Designing a minibinder against PerR

The site on PerR, a peroxide-responsive transcriptional repressor from Paenibacillus, poses a mixed chemical problem. Its helices display tyrosines and small nonpolar side chains among charged ones, while its loops offer serines and backbone groups that can hydrogen bond to water. A binder has to make up for the water it displaces from both kinds of surface. All structures and outcomes described here are computed predictions, not laboratory measurements.

Target sequence: MGSGVQHALEQLKTTGVRITPQRHAILTYLMEAMNHPTADDIYRALEPKFPSMSVATVYNNLKMFMEAGMVRELTYGDNSSRFDANVSDHYHVICQTCGKIEDFSYPPLHDVEHRAAEETGFRITGLRMELYGVCEECNDKKIQQ

Starting minibinder, 67 residues: MSMEEIIREKKAEVVRRLRARGYVVESMRARPRFNEKKGERLLIIRAEKRAVGGLRIEREMFIFNLN

Folding the sequences together gives this model.
Amino acid sequence: MGSGVQHALEQLKTTGVRITPQRHAILTYLMEAMNHPTADDIYRALEPKFPSMSVATVYNNLKMFMEAGMVRELTYGDNSSRFDANVSDHYHVICQTCGKIEDFSYPPLHDVEHRAAEETGFRITGLRMELYGVCEECNDKKIQQ
Amino acid sequence: MSMEEIIREKKAEVVRRLRARGYVVESMRARPRFNEKKGERLLIIRAEKRAVGGLRIEREMFIFNLN
Repeated sequence: MGSGVQHALEQLKTTGVRITPQRHAILTYLMEAMNHPTADDIYRALEPKFPSMSVATVYNNLKMFMEAGMVRELTYGDNSSRFDANVSDHYHVICQTCGKIEDFSYPPLHDVEHRAAEETGFRITGLRMELYGVCEECNDKKIQQ
Repeated sequence: MSMEEIIREKKAEVVRRLRARGYVVESMRARPRFNEKKGERLLIIRAEKRAVGGLRIEREMFIFNLN
């Protein structure tokens, strides 16, 4: 966990970006978060450490991290965007009832990419997968109604 | 100036910036964000864009300070 943050920071430095204490804190929060925070979640969590930090600062840093490939934005319907510093091959399961997003790990889908390349003649350069369902909490509420 | 007029103006600005960089704007969504405690007023515009002649849809976020 800590070494992943340090590695990410070193990669960001190679792009010429300066690492300020606020940037360090935002990235660290994202990489250690287990729940894909919104920008407001990040702001509220970090405001005690950085009382002069603005909401604009959080958004501008998220934008910069996304442009550097360190963070991705997760959107689903009309819900507020959530942000994820884990850009490795892991996949998302989305609750259609409450919007909860859970990660699950699965090997890269090389067989899917290979099959698509054979059928279309494309050189496949990427894949994104999302699963939709109902989370345990929402399913329990539905059963109790 | 109404929030509606501000959104229209900033959307037009996003289109101008992206066109100047060689993109076609496919869609935009604007959302105001206010922090009344600190008097902060933002407009967040998320654009879907495509390089002229390209097929891939890319996303870009624009942050406008309205203060």

The binder meets PerR mainly through three strands. Each trial edits the parent sequence, meaning the best design so far, and is compared with it. Edits always refer to the binder, and PerR residues are marked as the target's.

Trial 1. What does E40R/R46T/I63V do to the starting design?

Result: The combination is predicted to destabilize the complex severely. In the parent sequence, binder E40 hydrogen bonds to the backbone of target V55 and A56, binder R46 forms a salt bridge with target E73, and binder I63 rests against target Y59, N60 and K63. The variant cannot be placed reliably on the target, so its contacts are unknown and no single edit can be blamed. The starting design remains the parent sequence.

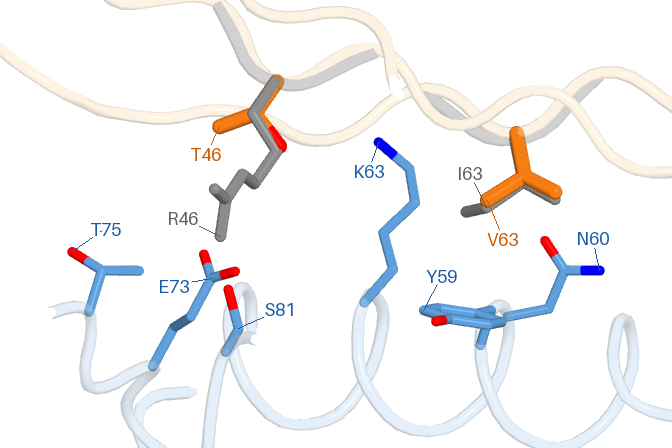
I63V and R46T overlaid on the earlier pose near target Y59, N60, K63 and E73, with old side chains gray, new ones orange and target residues blue. Only one of the repeated predictions is pictured each time, with dashes for its possible hydrogen bonds; the text counts only contacts that most of the models share.

Trial 2. What happens with R46T alone?

Result: This edit is predicted to stabilize the complex. Arginine's salt bridge to target E73 and hydrogen bond to target S81 give way to a threonine that both touches and hydrogen bonds to E73. Binder M61 also gains contact with target F83, so the shorter side chain may let the strands settle closer. R46T is carried forward, and suspicion for trial 1 shifts toward E40R, I63V or both.

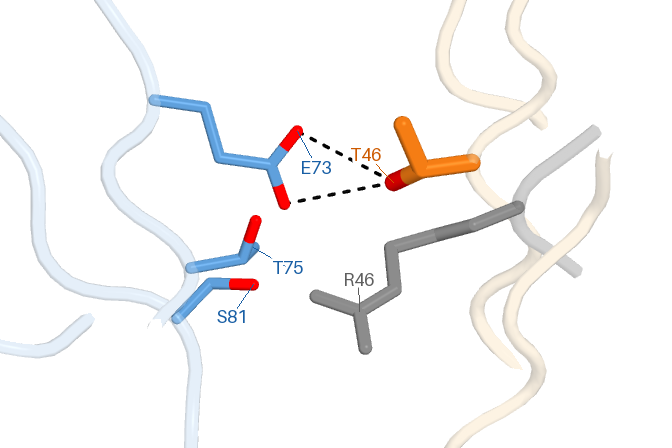
R46T beside target E73, T75 and S81.

Trial 3. How does I63A fare?

Result: It is predicted to destabilize the complex greatly. The isoleucine, on the third strand, lies against target Y59, N60 and K63, whereas the alanine variant has no dependable bound arrangement. A lone methyl group probably covers too little of this helical surface. The parent sequence keeps I63.

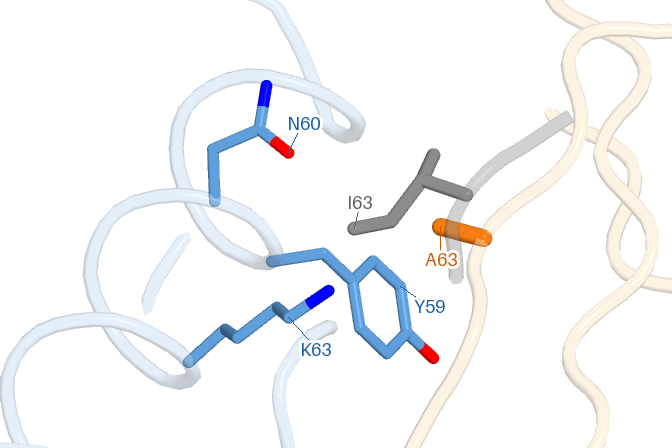
I63A with target Y59, N60 and K63.

Trial 4. What is the effect of R31E/K37Q/R59K?

Result: Together, these edits are predicted to stabilize the complex. On the first strand, binder R31 only grazes the target loop from N79 to S81, while glutamate sits against target S80 and hydrogen bonds to the S81 backbone. K37Q, in a binder loop, gives up a salt bridge with target E47. R59K, on the third strand, keeps a salt bridge and a backbone hydrogen bond with target E73 but loses a hydrogen bond to target T75.

Elsewhere, binder R29 gains contact with target T75 and binder M61 with target L62 and M66, while binder T46 lets go of target E73. A closer fit to the serine loop is a plausible contributor, though the credit cannot be divided. All three edits join the parent sequence.

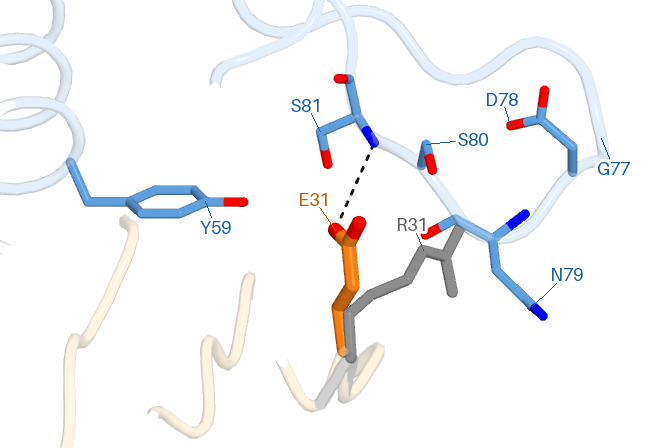
R31E near target Y59 and the target loop from G77 to S81.

Trial 5. What follows from M61P?

Result: Proline here is predicted to destabilize the complex severely. Binder M61, on the third strand, nestles among target Y59, L62, K63, M66 and F83, and its backbone hydrogen bonds to target K63. No trustworthy placement emerges for the variant. Proline lacks methionine's nonpolar reach and tends to distort strands, and either could explain the loss. The edit is dropped.

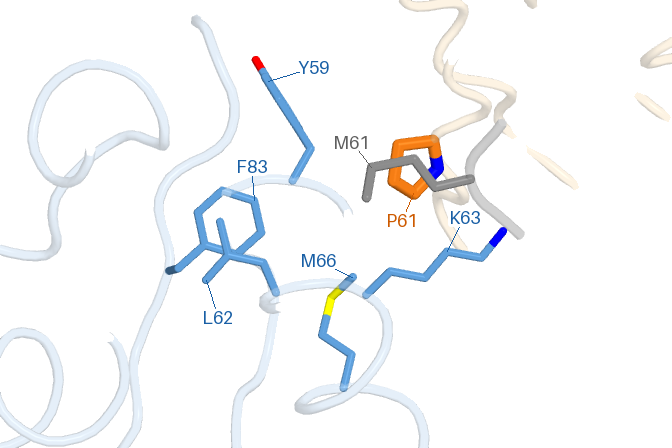
M61P among target Y59, L62, K63, M66 and F83.

Trial 6. How does the complex respond to R33H?

Result: The histidine is predicted to stabilize the complex. Binder R33, on the first strand, forms a salt bridge with target D40 and both touches and hydrogen bonds to target Y59. Histidine keeps those interactions with the tyrosine and trades the salt bridge for close contact with target D40 and V55. Binder L42 now reaches target Y59 too. A compact, polar ring seems to suit this partly nonpolar patch better than a long, charged chain. R33H is carried forward.

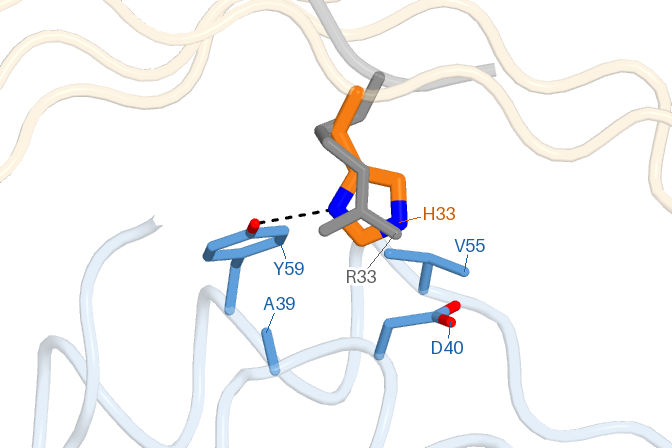
R33H with target A39, D40, V55 and Y59.

Trial 7. What does E31D do?

Result: This edit is predicted to destabilize the complex. Binder E31 lies against target S80 and hydrogen bonds to it and to the backbone of target S81. Aspartate merely brushes S81, and binder R29 loses its own hydrogen bond to that serine. The charge is the same, so the likely cause is a side chain one carbon too short. E31 stays.

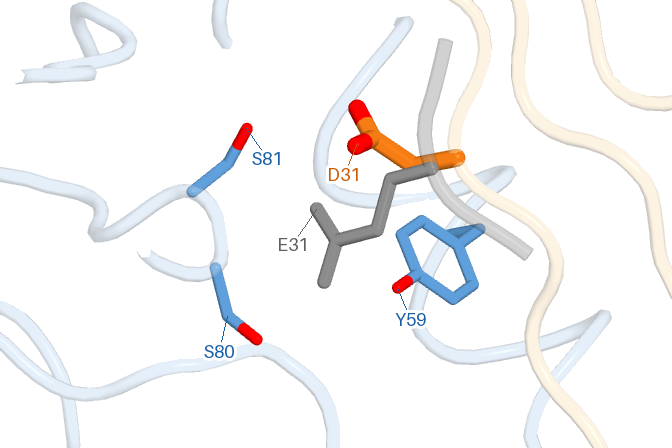
E31D beside target Y59, S80 and S81.

Trial 8. What about E31P?

Result: It is predicted to destabilize the complex greatly. Proline replaces glutamate's bonds to the target's serine loop with no lasting contact. Binder H33 also loses its contacts with target D40 and V55 and its hydrogen bond to target Y59, which suggests that the first strand shifts. New contacts from binder R29 to target G77, and from binder Q37 to target D40 and Y43, evidently do not compensate. The edit is discarded.

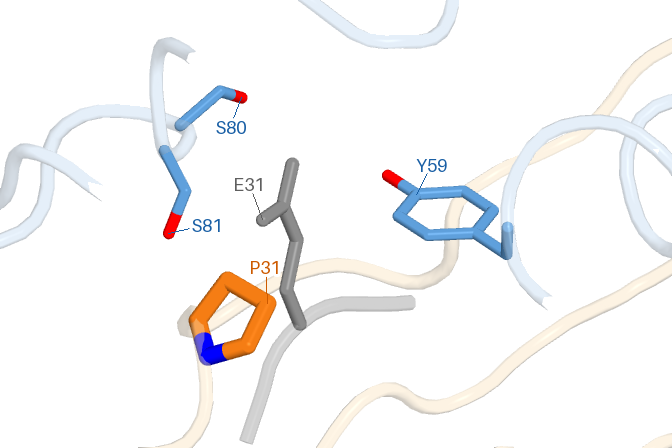
E31P beside target Y59, S80 and S81.

Trial 9. How does L55T fare?

Result: Predicted stability is about the same. This binder loop position makes no persistent contact with the target as leucine or as threonine, which probably explains the tolerance. The parent sequence is unchanged.

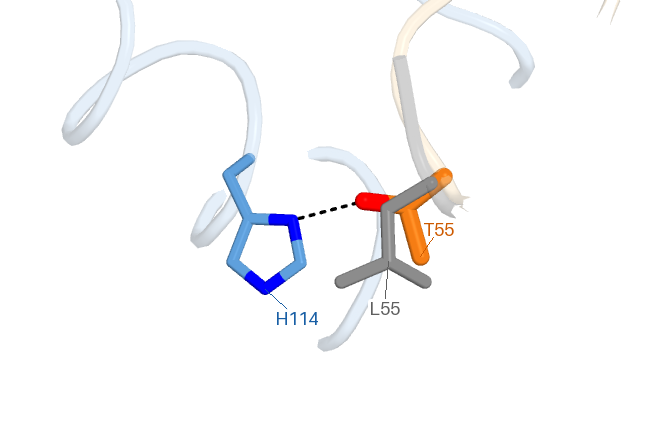
L55T with target H114, the old binder overlaid on the new pose.

Trial 10. What happens with I63T?

Result: Threonine is predicted to destabilize the complex severely. Where binder I63 fits against target Y59, N60 and K63, threonine only skims the first two. Both side chains branch at the same carbon, but threonine is smaller and polar. Taken with I63A, this suggests a need for nonpolar bulk, which would also fit the I63V combination in trial 1. I63 is retained.

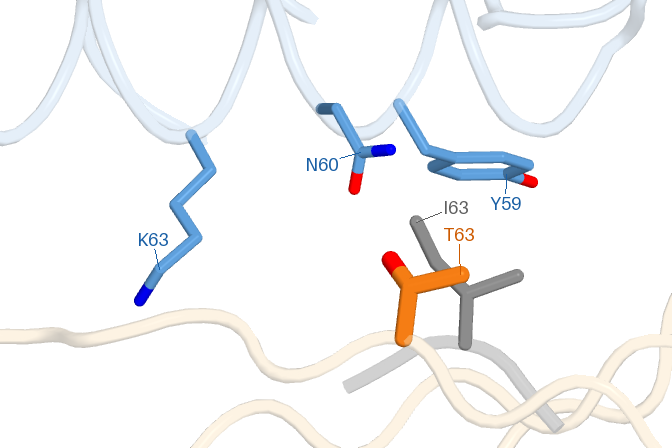
I63T with target Y59, N60 and K63.

Trial 11. What is the effect of A12R/Y23A/N35T?

Result: The set is predicted to leave stability essentially unchanged. Binder positions 12, in the helix, and 23, on the first strand, have no regular target partner before or after. N35T keeps contact with target V55 but loses its contact and hydrogen bond with target Y43. Binder K38 may make up the difference by hydrogen bonding to target Y43, pairing with target E47 and touching target S52. None of the edits is kept.

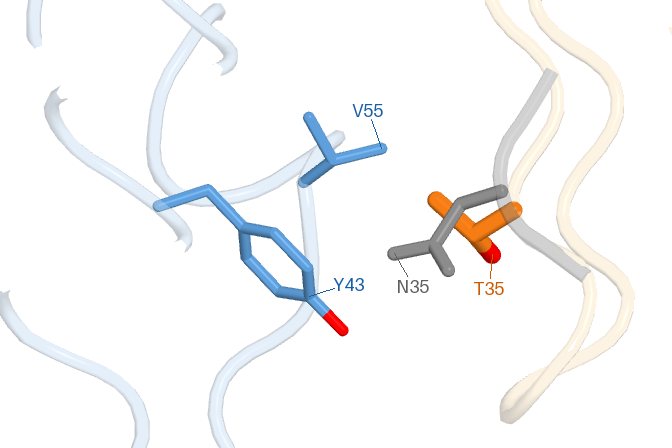
N35T near target Y43 and V55.

Trial 12. What does A12R do by itself?

Result: The complex is predicted to be about as stable as before. Neither alanine nor arginine engages the target from this helix position. Binder H33 gains a hydrogen bond to target D40, with no evident benefit. The parent sequence stands.

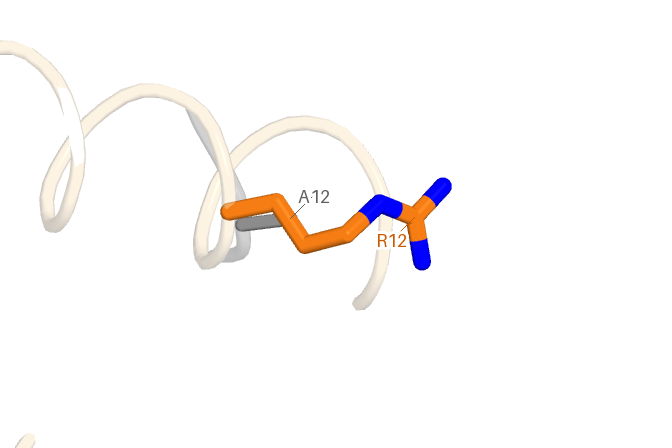
A12R, with no target residue near enough to be drawn.

Trial 13. How does N65D fare?

Result: Predicted stability hardly moves. Although binder position 65 shares the third strand with M61 and I63, neither asparagine nor aspartate holds a target contact there, so the added charge probably has little to act on. The edit is not adopted.

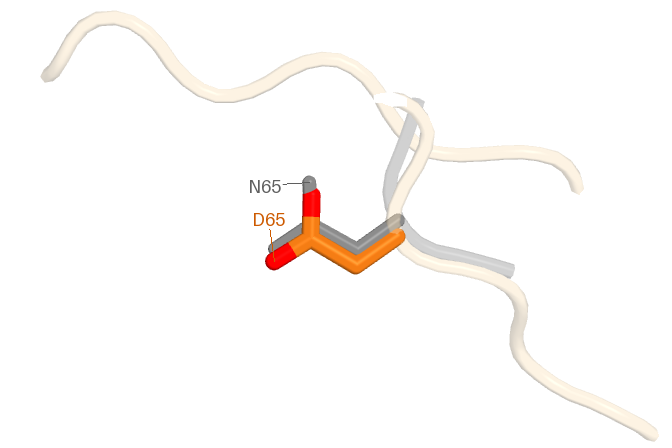
N65D, with no target residue in drawing range.

Trial 14. What does N35T do by itself?

Result: It is predicted to be roughly neutral for the complex. As in trial 11, this first-strand residue releases target Y43 and stays against target V55, while binder K38 gains interactions with target Y43, E47 and S52. The repeated pattern ties the rearrangement to N35T and suggests that a neighbor can take over the hydrogen bond. The parent sequence keeps N35.

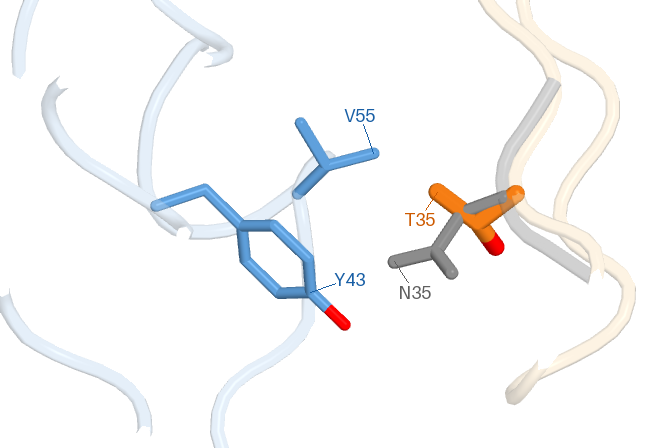
N35T with target Y43 and V55.

Trial 15. What follows from E31Q?

Result: Glutamine is predicted to leave stability about where it was. Like glutamate, it lies against target S80 and hydrogen bonds to the backbone of target S81. The hydrogen bond to S80 gives way to one with the S81 side chain, and binder T46 regains target E73. Alongside the arginine, aspartate and proline variants, this suggests that suitable length and a hydrogen bond acceptor matter more than negative charge. E31 remains.

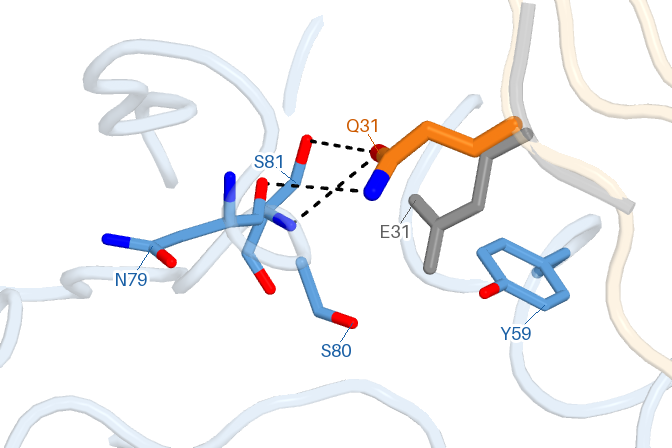
E31Q near target Y59, N79, S80 and S81.

Trial 16. How does the complex respond to K38R?

Result: No real change in stability is predicted. From this binder loop, either side chain touches target Y43 and hydrogen bonds to the backbone of target P51. Arginine adds contact with target S54 and a hydrogen bond to the target S52 backbone, but binder N35 loses its hydrogen bond to target Y43. The gains and the loss may cancel, and K38 stays.

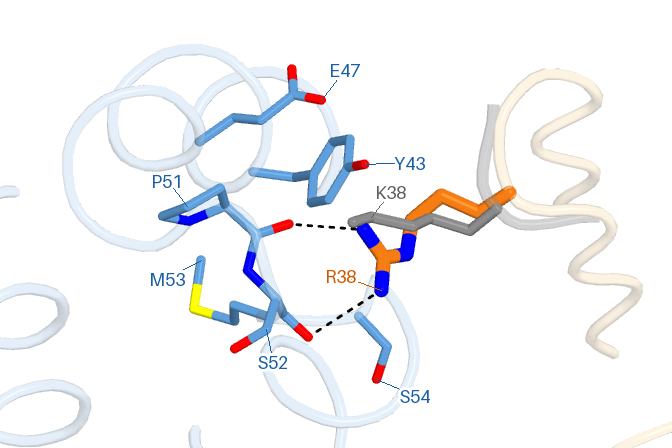
K38R with target Y43, E47 and the target loop from P51 to S54.

Trial 17. What happens with E48Q?

Result: The edit is predicted to make little difference to stability. Binder E48, on the second strand, has only a glancing contact with target R128, and glutamine has no lasting one. The opposite charges apparently contribute little in this arrangement. The parent sequence is unchanged.

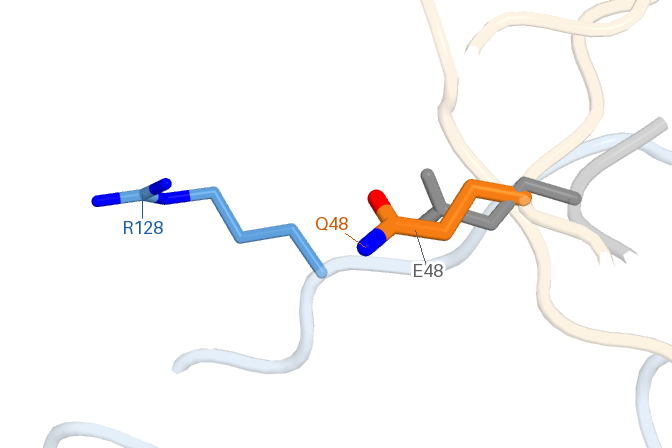
E48Q near target R128.

Trial 18. What is the effect of E31Q/L42N/E48Q?

Result: These edits are predicted to destabilize the complex severely. In the parent sequence, binder E31 holds the target's serine loop, binder E48 grazes target R128, and binder L42, on the second strand, covers target V55, A56 and Y59. The variant has no reliable position on the target. Since E31Q and E48Q are each tolerated alone, L42N is the likeliest cause, perhaps because it puts a polar amide on a nonpolar patch. It is not tested alone, however, so a combined effect remains possible. The edits are dropped.

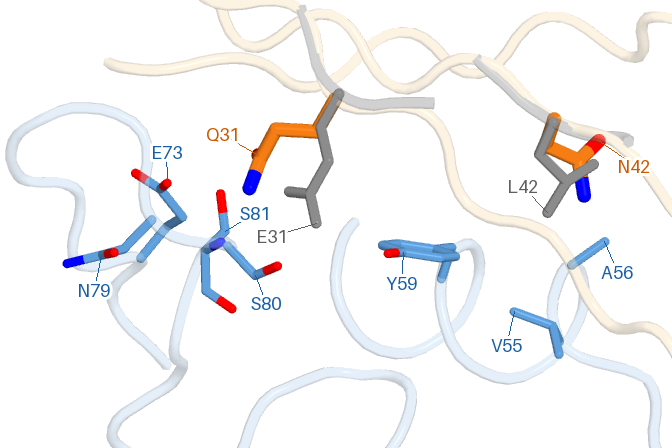
E31Q and L42N overlaid on the earlier pose, with target V55, A56, Y59, S80 and S81.

The best design overall comes from trial 6 and carries R31E/R33H/K37Q/R46T/R59K. Its interface is modelled with confidence, and its complex is predicted to be far more stable than the starting one.

Final sequence: MSMEEIIREKKAEVVRRLRARGYVVESMRAEPHFNEQKGERLLIITAEKRAVGGLRIEKEMFIFNLN

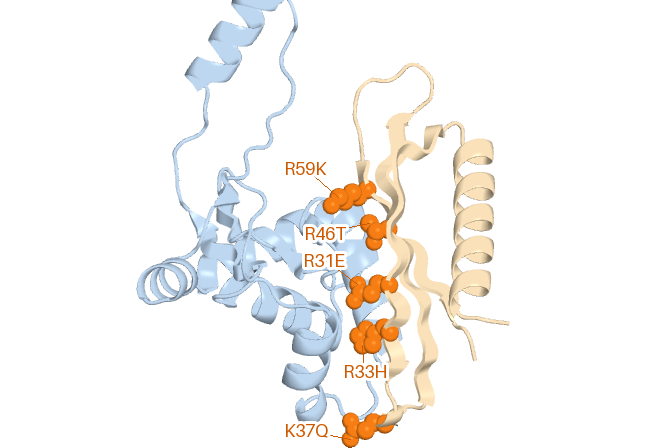
The whole final complex, with the target pale blue, the binder pale orange and side chains that differ from the start as orange spheres.

Against this target, the predictions favor a nonpolar core of binder L42, I44, M61 and I63 around target Y59. The evidence is firmest for isoleucine at 63, while the role of I44 rests on contacts alone. Beside that core, histidine is favored over arginine at binder position 33, and threonine over arginine at 46. Position 31 does best with glutamate or glutamine, which reach target S80 and S81.

At the rim, binder E40 bonds to the backbone of target V55 and A56, and binder K59 and E60 pair with target E73 and K63 respectively, though no trial isolates these roles. Binder positions 35 and 38 accept similar polar side chains, and the edits tried away from the interface change little. The predictions argue against proline at strand positions 31 and 61, a shorter acid at 31, a small or polar residue at 63 and, probably, a polar residue at 42.